Designing a minibinder against a putative D-alanine-poly(phosphoribitol) ligase subunit

The binder covers a mostly helical surface, a hydrophobic patch rimmed by charged and polar side chains, on subunit 2 of a putative D-alanine-poly(phosphoribitol) ligase from Nitrospirota. The sequence shown may be one domain of this modular protein.

Target sequence: MRTAQETALAKHITEWVKRGRSTNGVDVPDFSEDTDLIAAGILDSRGFIEMMLEVEQQTGNRIDLNDIDPSEFTTIKGLCRCAMSQASPC

Starting binder, 65 residues: PSERERRQREAIKLAAELPEMPEAFRERGMAAEDPEEVLRMLKRLAEILGPQGEELLRLIEEALQ

Co-folded model of the target and the binder:
Amino acid sequence: MRTAQETALAKHITEWVKRGRSTNGVDVPDFSEDTDLIAAGILDSRGFIEMMLEVEQQTGNRIDLNDIDPSEFTTIKGLCRCAMSQASPC
Amino acid sequence: PSERERRQREAIKLAAELPEMPEAFRERGMAAEDPEEVLRMLKRLAEILGPQGEELLRLIEEALQ
């Protein structure tokens, strides 16, 4: 079950990614918070790390990469869940 | 600082020069109290990135030997 804060964060990050891609003059394929942004080619390594940092800035939390599921972490939904769940990462 | 710690901090500096490393993330790694923890975090990140993270992963693995 997702909190309202987690849902709002995921929406913010989705729009943040779309703004960054548009600024670079690249047409962004449709994607959702469930889309694997690395596998779909929507973000490269730098873009993914920048998204992670934006999530950390918005939440004030540090994301613990040691206890995550890689397939979930490359989606906006999974990343936001991990950031909101400091003591129990996804 | 120990020789191991110096090598680990140098590896973090080299990783920070990679094109996939944003400036804000780079500064966090350079300021860290525990460079080995930073390297483990970077290794995990490289593993998550898959093929795009292979260069970073090799750099980190050399530093952790």
């Amino acid at each position: 079950m997702r909190t309202a804060q987690e849902t709002a964060l995921a929406k913010h990050i989705t729009e943040w990614v779309k703004r960054g891609r548009s600024t670079n003059g690249v047409d962004v394929p449709d994607f959702s918070e469930d889309t694997d942004l690395i596998a779909a080619g929507i973000l490269d390594s730098r873009g993914f790390i920048e998204m992670m940092l934006e999530v950390e800035q918005q939440t004030g939390n540090r994301i613990d990469l040691n206890d995550i599921d890689p397939s979930e972490f490359t989606t906006i939904k999974g990343l936001c869940r991990c950031a909101m769940s400091q003591a129990s990462p996804c | 600082p120990s020789e191991r710690e110096r090598r680990q901090r140098e590896a973090i500096k080299l990783a920070a020069e990679l094109p996939e490393m944003p400036e804000a993330f780079r500064e966090r790694g350079m300021a860290a109290e525990d460079p080995e923890e930073v390297l483990r975090m970077l290794k995990r990140l490289a593993e998550i990135l898959g093929p795009q993270g292979e260069e970073l992963l090799r750099l980190i693995e050399e530093a952790l030997q």

All structures and binding outcomes here are computational estimates, and none has been measured.

At the start, binder residues P22, F25, M41, L45, I48 and L49 cover the patch, which includes target F48, I49, M52, L53, L65, P70 and F73. Binder E20, R28, R44 and Q52 meet the rim. Substitutions always refer to the binder. Each mutant is made from and compared with the current lead, the best design so far, which is initially the starting binder.

1. Q: What does E20K/P22I/L49V do to binding?
A: Predicted affinity decreases sharply, and the starting binder remains the current lead. There, E20 lies against target S45 and R46, P22 against target I49, E50 and L53, and L49 against target S45 and F48. The mutant cannot be placed reliably. Lysine may repel target R46, but the other substitutions could matter as much.

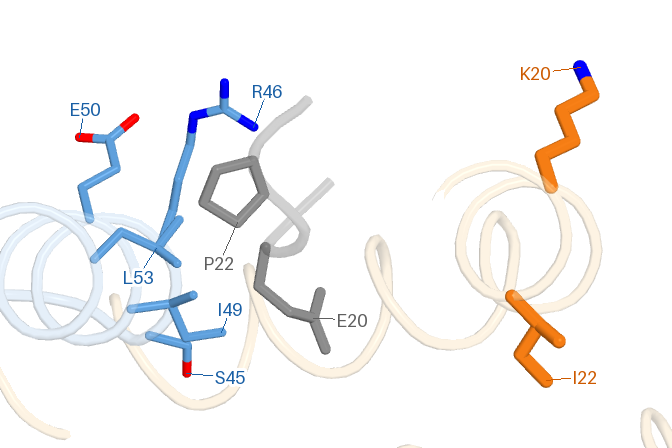
P22I and E20K overlaid on the earlier pose near target S45, R46, I49, E50 and L53, with old side chains gray, new ones orange and target residues blue. Throughout, dashed lines are the polar contacts of just the one model drawn; the discussion ignores those that don't recur across predictions.

2. Q: How does R44Y/G53Y fare?
A: This mutant is expected to be a weaker binder and is dropped. Binder R44 hydrogen-bonds to the backbone of target L65 and I68, whereas G53 has no consistent partner. The new contacts are uncertain. Tyrosine may fail to replace those bonds, or a ring in place of glycine may disturb the binder's fourth helix.

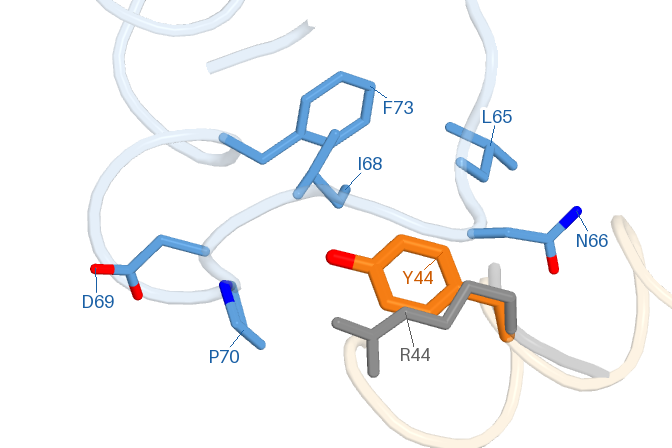
R44Y overlaid on the earlier pose near target L65, N66, I68 and P70.

3. Q: What follows from E20S/P22I/F25Y/R44Y?
A: Computed binding goes down steeply, so the current lead stays. No dependable bound arrangement emerges. Binder F25 normally rests on target I49, M52 and L53, where a hydroxyl could be costly to bury, but P22I and R44Y also appear in earlier losses.

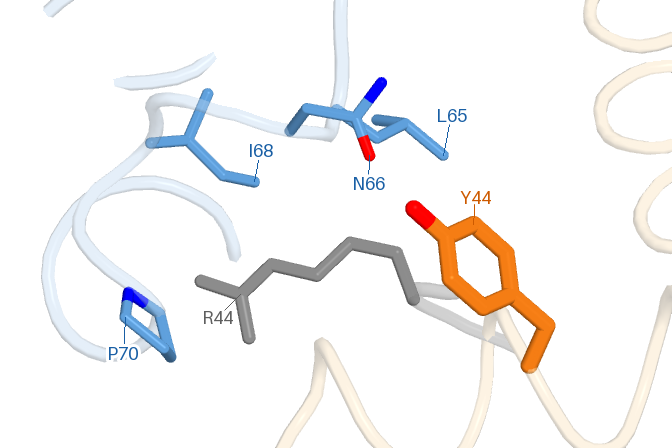
R44Y superimposed on the earlier pose beside target L65, N66, I68 and P70.

4. Q: Which way does E20V/F25Y/R28G/Q52M move binding?
A: The modelled interaction gets much weaker, and nothing is kept. Glycine cannot make the salt bridge from binder R28 to target E56, and methionine lacks the amide suited to Q52's hydrogen bonds with target S45. Losing these polar anchors is a plausible cause, though the mutant's placement is unreliable.

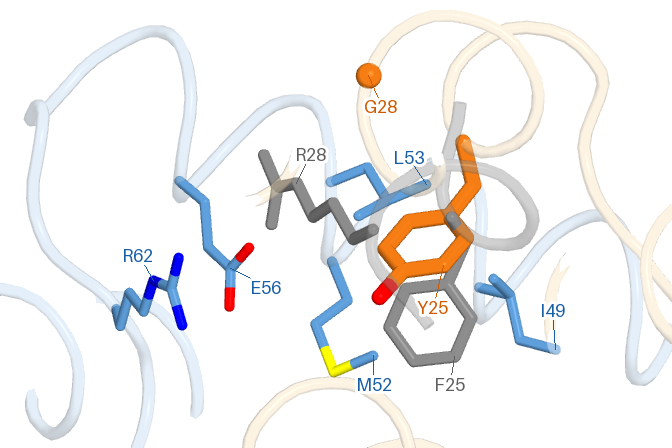
F25Y and R28G with target I49, M52, L53, E56 and R62.

5. Q: What is the effect of P22R/R28E/R44Y?
A: Predicted affinity decreases greatly, leaving the current lead in place. The new contacts cannot be read with confidence. R28E would put a negative charge beside target E56, while P22R trades a rigid, nonpolar loop residue for a flexible, charged one. Either could add to any cost of R44Y.

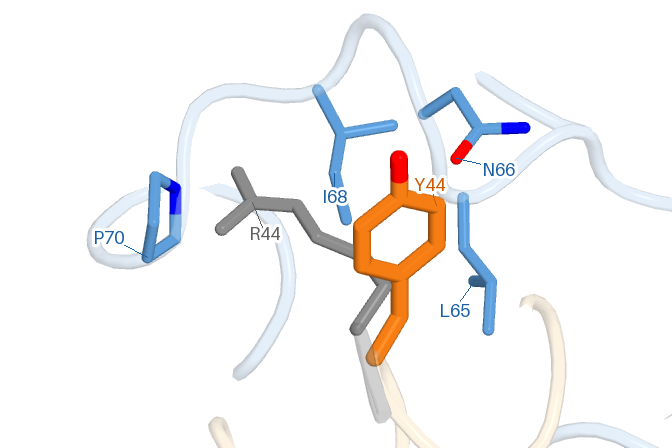
R44Y laid over the earlier pose, with target L65, N66, I68 and P70.

6. Q: How does P1S/K13R/F25M/R40N compare?
A: Computed binding goes up, and this mutant becomes the current lead. Binder M25 keeps the phenylalanine's contacts with target I49 and L53 but not M52. Binder N40 now grazes target N66, while positions 1 and 13 still make no lasting contact. Flexible methionine may fit the patch more comfortably, although its contribution is not isolated.

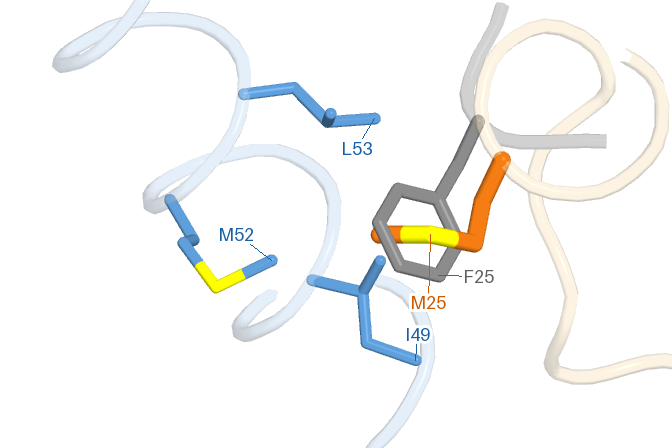
F25M with target I49, M52 and L53.

7. Q: What happens with R28I/L49S/E54I?
A: A far weaker binder is expected, and the mutant is discarded. Its position on the target is unresolved. Isoleucine cannot pair with target E56 as R28 does, and serine probably covers target F48 less well than L49. Binder E54 has no regular target contact to lose.

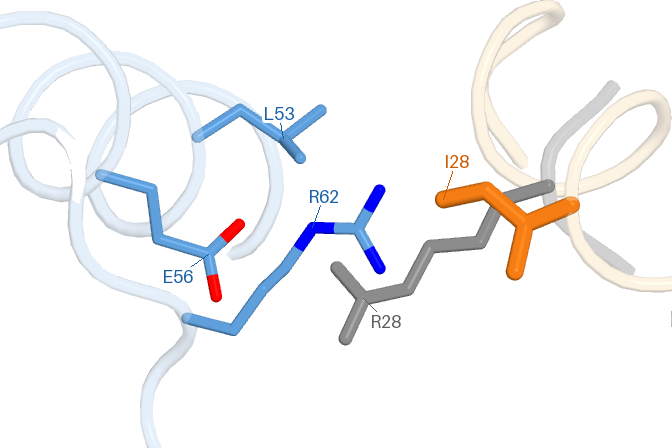
R28I overlaid on the earlier pose near target L53, E56 and R62.

8. Q: What does M30L/E54A do to binding?
A: Predicted affinity is essentially unchanged, so the current lead is retained. Neither position engages the target consistently before or after substitution, which probably explains the tolerance.

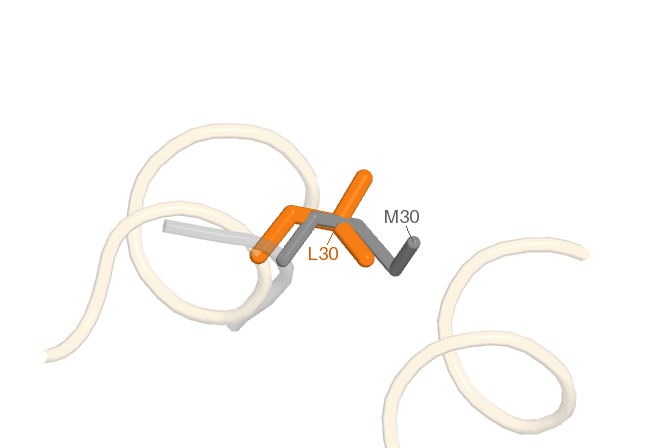
M30L, with no target residue near enough to draw.

9. Q: How does E17A/A24K/E47Q fare?
A: The modelled interaction gets weaker, and the mutant is set aside. Binder A24 only brushes target L53, and K24 adds an equally faint contact with target Q57. Positions 17 and 47 have no stable partners in either design. Elsewhere, binder P22 gains contact with target R46 as E20 loses it, and binder I48 loses target I68. These small shifts do not single out a cause.

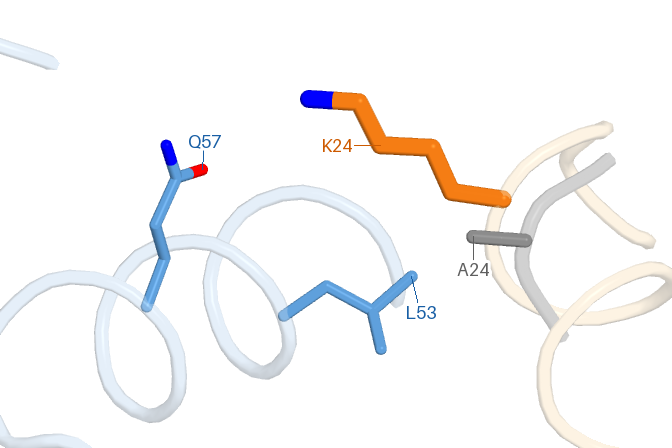
A24K with target L53 and Q57.

10. Q: What follows from L45M/I48V/L49P?
A: Computed binding goes down by a wide margin, and the current lead stands. All the replaced residues sit in the binder's third helix and touch target F48. The mutant has no trustworthy placement. Proline may distort that helix, and valine may be too short to match I48's reach to target I68, P70 and F73.

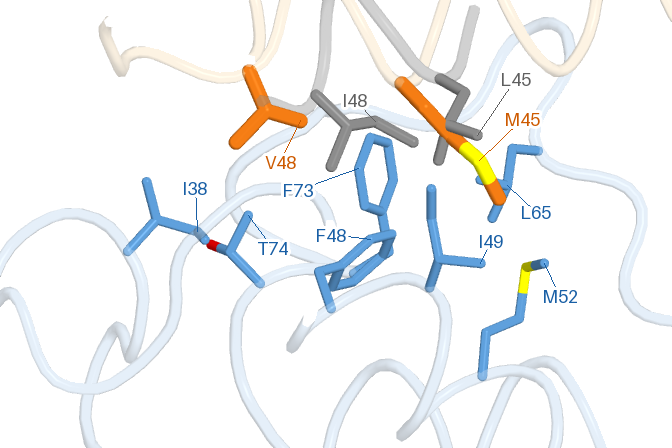
I48V and L45M with target F48, I49, M52, L65 and F73.

11. Q: Which way does A24K/G29V move binding?
A: Predicted affinity increases markedly, making this the current lead. In the binder's second helix, A24's glancing contact with target L53 gives way to a hydrogen bond from K24 to target Q57. Position 29 stays off the interface. Since A24K also appears in mutant 9 without that bond, context seems important: V29 may help position the helix, or the other substitutions in mutant 9 may mask a benefit.

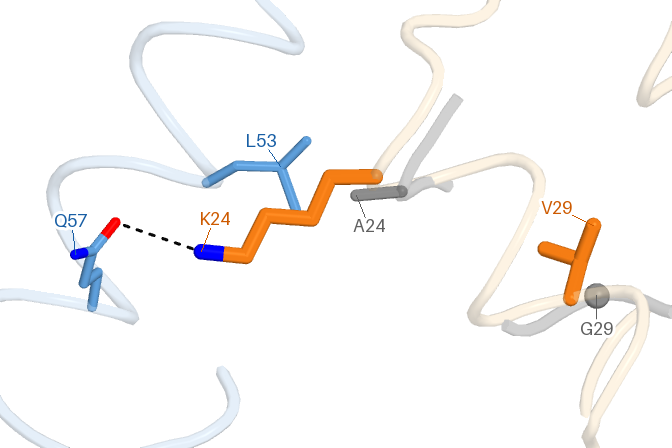
A24K and G29V with target L53 and Q57.

12. Q: What is the effect of P22V/Q52R?
A: The modelled interaction gets far weaker, so neither substitution is kept. No reliable complex is predicted. Valine may loosen the loop where P22 meets target I49, E50 and L53. Arginine might seem suited to target D44, but it may be too long to reproduce Q52's hydrogen bonds to the side chain and backbone of target S45.

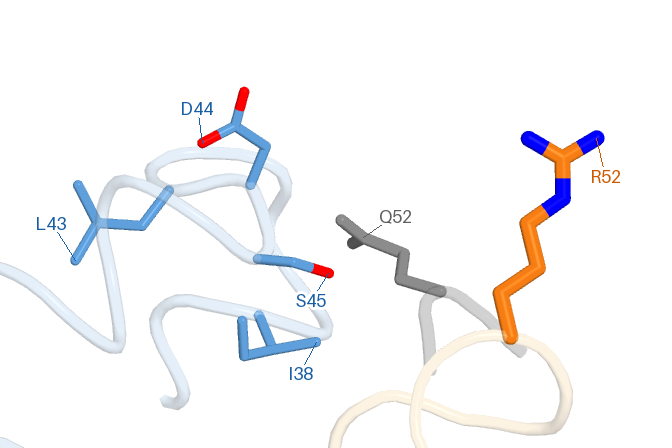
Q52R overlaid on the earlier pose near target I38, L43, D44 and S45.

13. Q: How does R28Q/R44A/L49E/G53Y compare?
A: It is expected to be a much weaker binder and is not carried forward. Its contacts are uncertain, but it lacks the arginines that bond to target E56 and to the backbone of target L65 and I68. L49E could also bring an unwelcome charge near the target's nonpolar F48 and acidic D44.

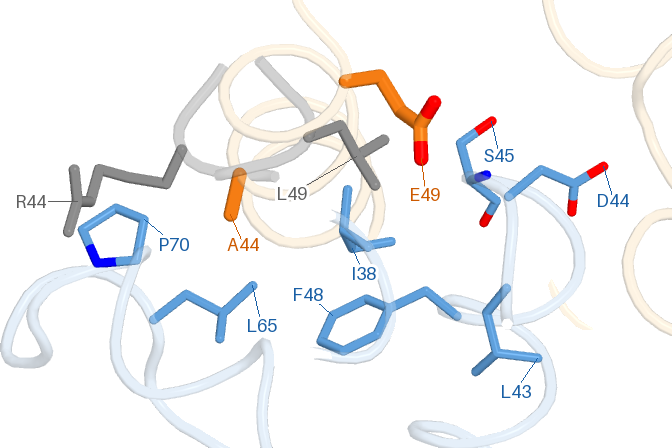
L49E and R44A with target D44, S45, F48, L65 and P70.

14. Q: What happens with E23D/L49Y?
A: Computed binding goes down, and the current lead holds. Binder position 23 skims target R46 either way. Y49 keeps the leucine's contact with target S45 but loses F48, and binder P22, M41 and I48 part from target L53, L65 and I68, respectively. The bulkier ring may be nudging the binder out of its close fit.

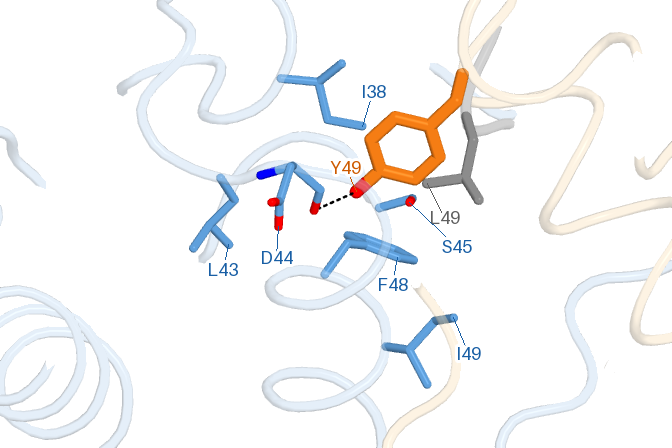
L49Y with target L43, D44, S45, F48 and I49.

15. Q: What does E20Q/M25I/L45M do to binding?
A: Predicted affinity decreases, and the mutant is dropped. Binder Q20 and I25 keep their predecessors' partners. M45 retains target I49 and L65 but loses M52, while binder M21 gains target I49. The contacts explain little, though removing a negative charge beside target R46 may contribute.

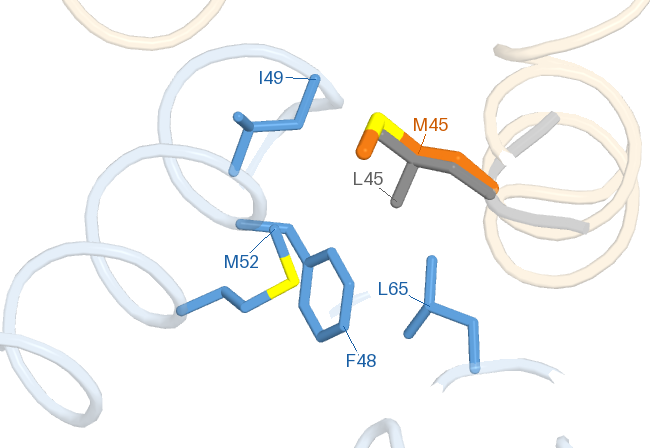
L45M with target F48, I49, M52 and L65.

16. Q: How does E17A/L18R/R44K fare?
A: The modelled interaction gets stronger, and the mutant takes over as the current lead. K44 still leans on target L65 but gives up the arginine's backbone hydrogen bonds, so those appear dispensable here. Positions 17 and 18 make no persistent target contact before or after, while nearby binder M21 gains target I49. An adjustment of that loop may help, but no single substitution can be credited.

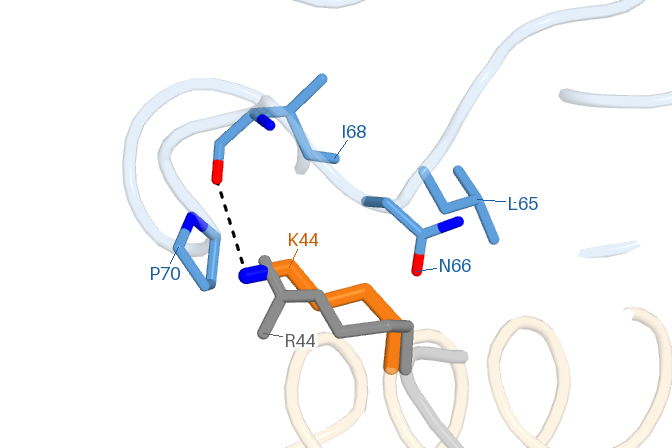
R44K with target L65, N66, I68 and P70.

17. Q: What follows from P22E/M25F/R28N/L45I?
A: Computed binding goes down heavily, so the current lead stays. The binder shifts: positions 22, 25 and 28 disengage, E20 leaves target S45 and R46, and P19 loses its backbone hydrogen bond to target R46. I45 keeps the leucine's partners and adds target M52, and binder R13 and A16 reach the patch, apparently without compensating. Glutamate near target E50 and the missing salt bridge to target E56 may drive the shift.

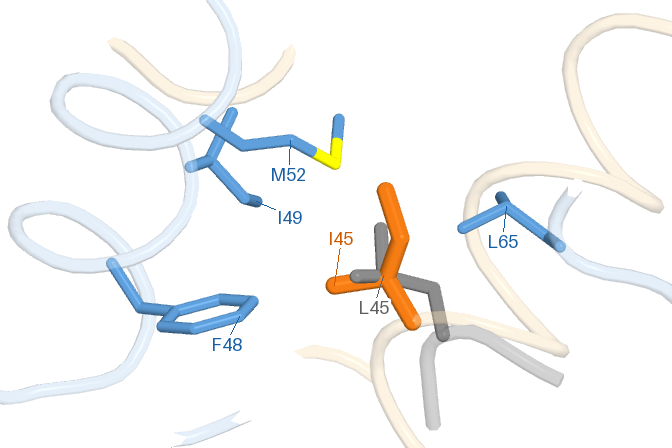
L45I with target F48, I49, M52 and L65.

18. Q: Which way does R28I/E47Q/I48F move binding?
A: Predicted affinity decreases sharply, and the mutant is not kept. In the current lead, E47 touches target P70, and I48 nestles among target F48, L65, I68, P70 and F73. Phenylalanine may overfill that site, and R28I again removes the partner of target E56. Without a dependable structure, both remain conjecture.

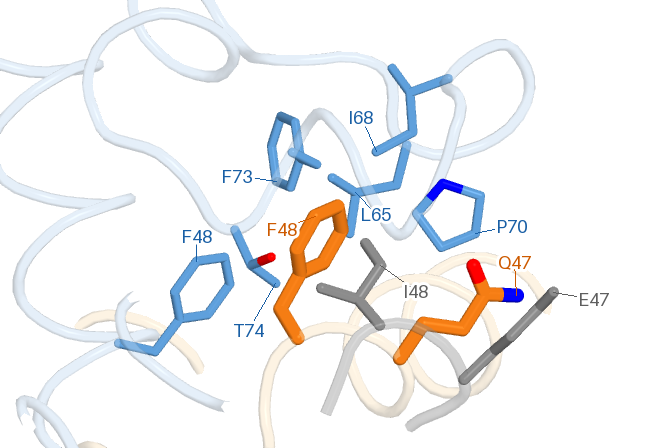
I48F and E47Q overlaid on the earlier pose near target F48, L65, I68, P70 and F73.

The best design overall is mutant 16, which carries P1S/K13R/E17A/L18R/A24K/F25M/G29V/R40N/R44K and is expected to be a much stronger binder than the starting design.

Final sequence: SSERERRQREAIRLAAARPEMPEKMRERVMAAEDPEEVLNMLKKLAEILGPQGEELLRLIEEALQ

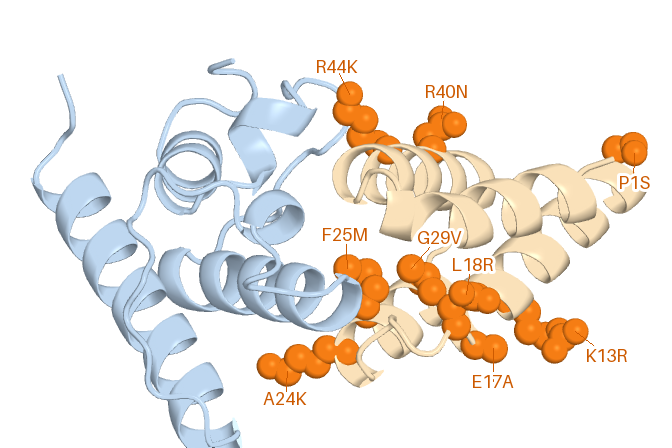
The final complex, with the target pale blue, the binder pale orange and side chains that differ from the start as orange spheres.

For this target, the predictions favor a hydrophobic center of moderately sized side chains. Binder M21, P22 and M25 cover the area around target I49 and L53, while M41, L45, I48 and L49 cover the area around target F48, L65 and F73. At the rim, they favor matched polar partners: binder R28 for target E56, Q52 for target S45, K24 for target Q57 (seen together with V29), and E20 and the P19 backbone for target R46. Binder position 44 accommodates a long basic side chain, lysine or arginine, against target L65.

The predictions disfavor mutants that replace binder P22, R28 or Q52, remove the charge at 20, put aromatic rings at 44, 48 or 49, or make 49 smaller or polar. Every such substitution comes in combination with others, so these are patterns rather than isolated effects. Each predicted gain also includes substitutions outside the interface, which suggests that positions supporting the contact residues are worth varying too.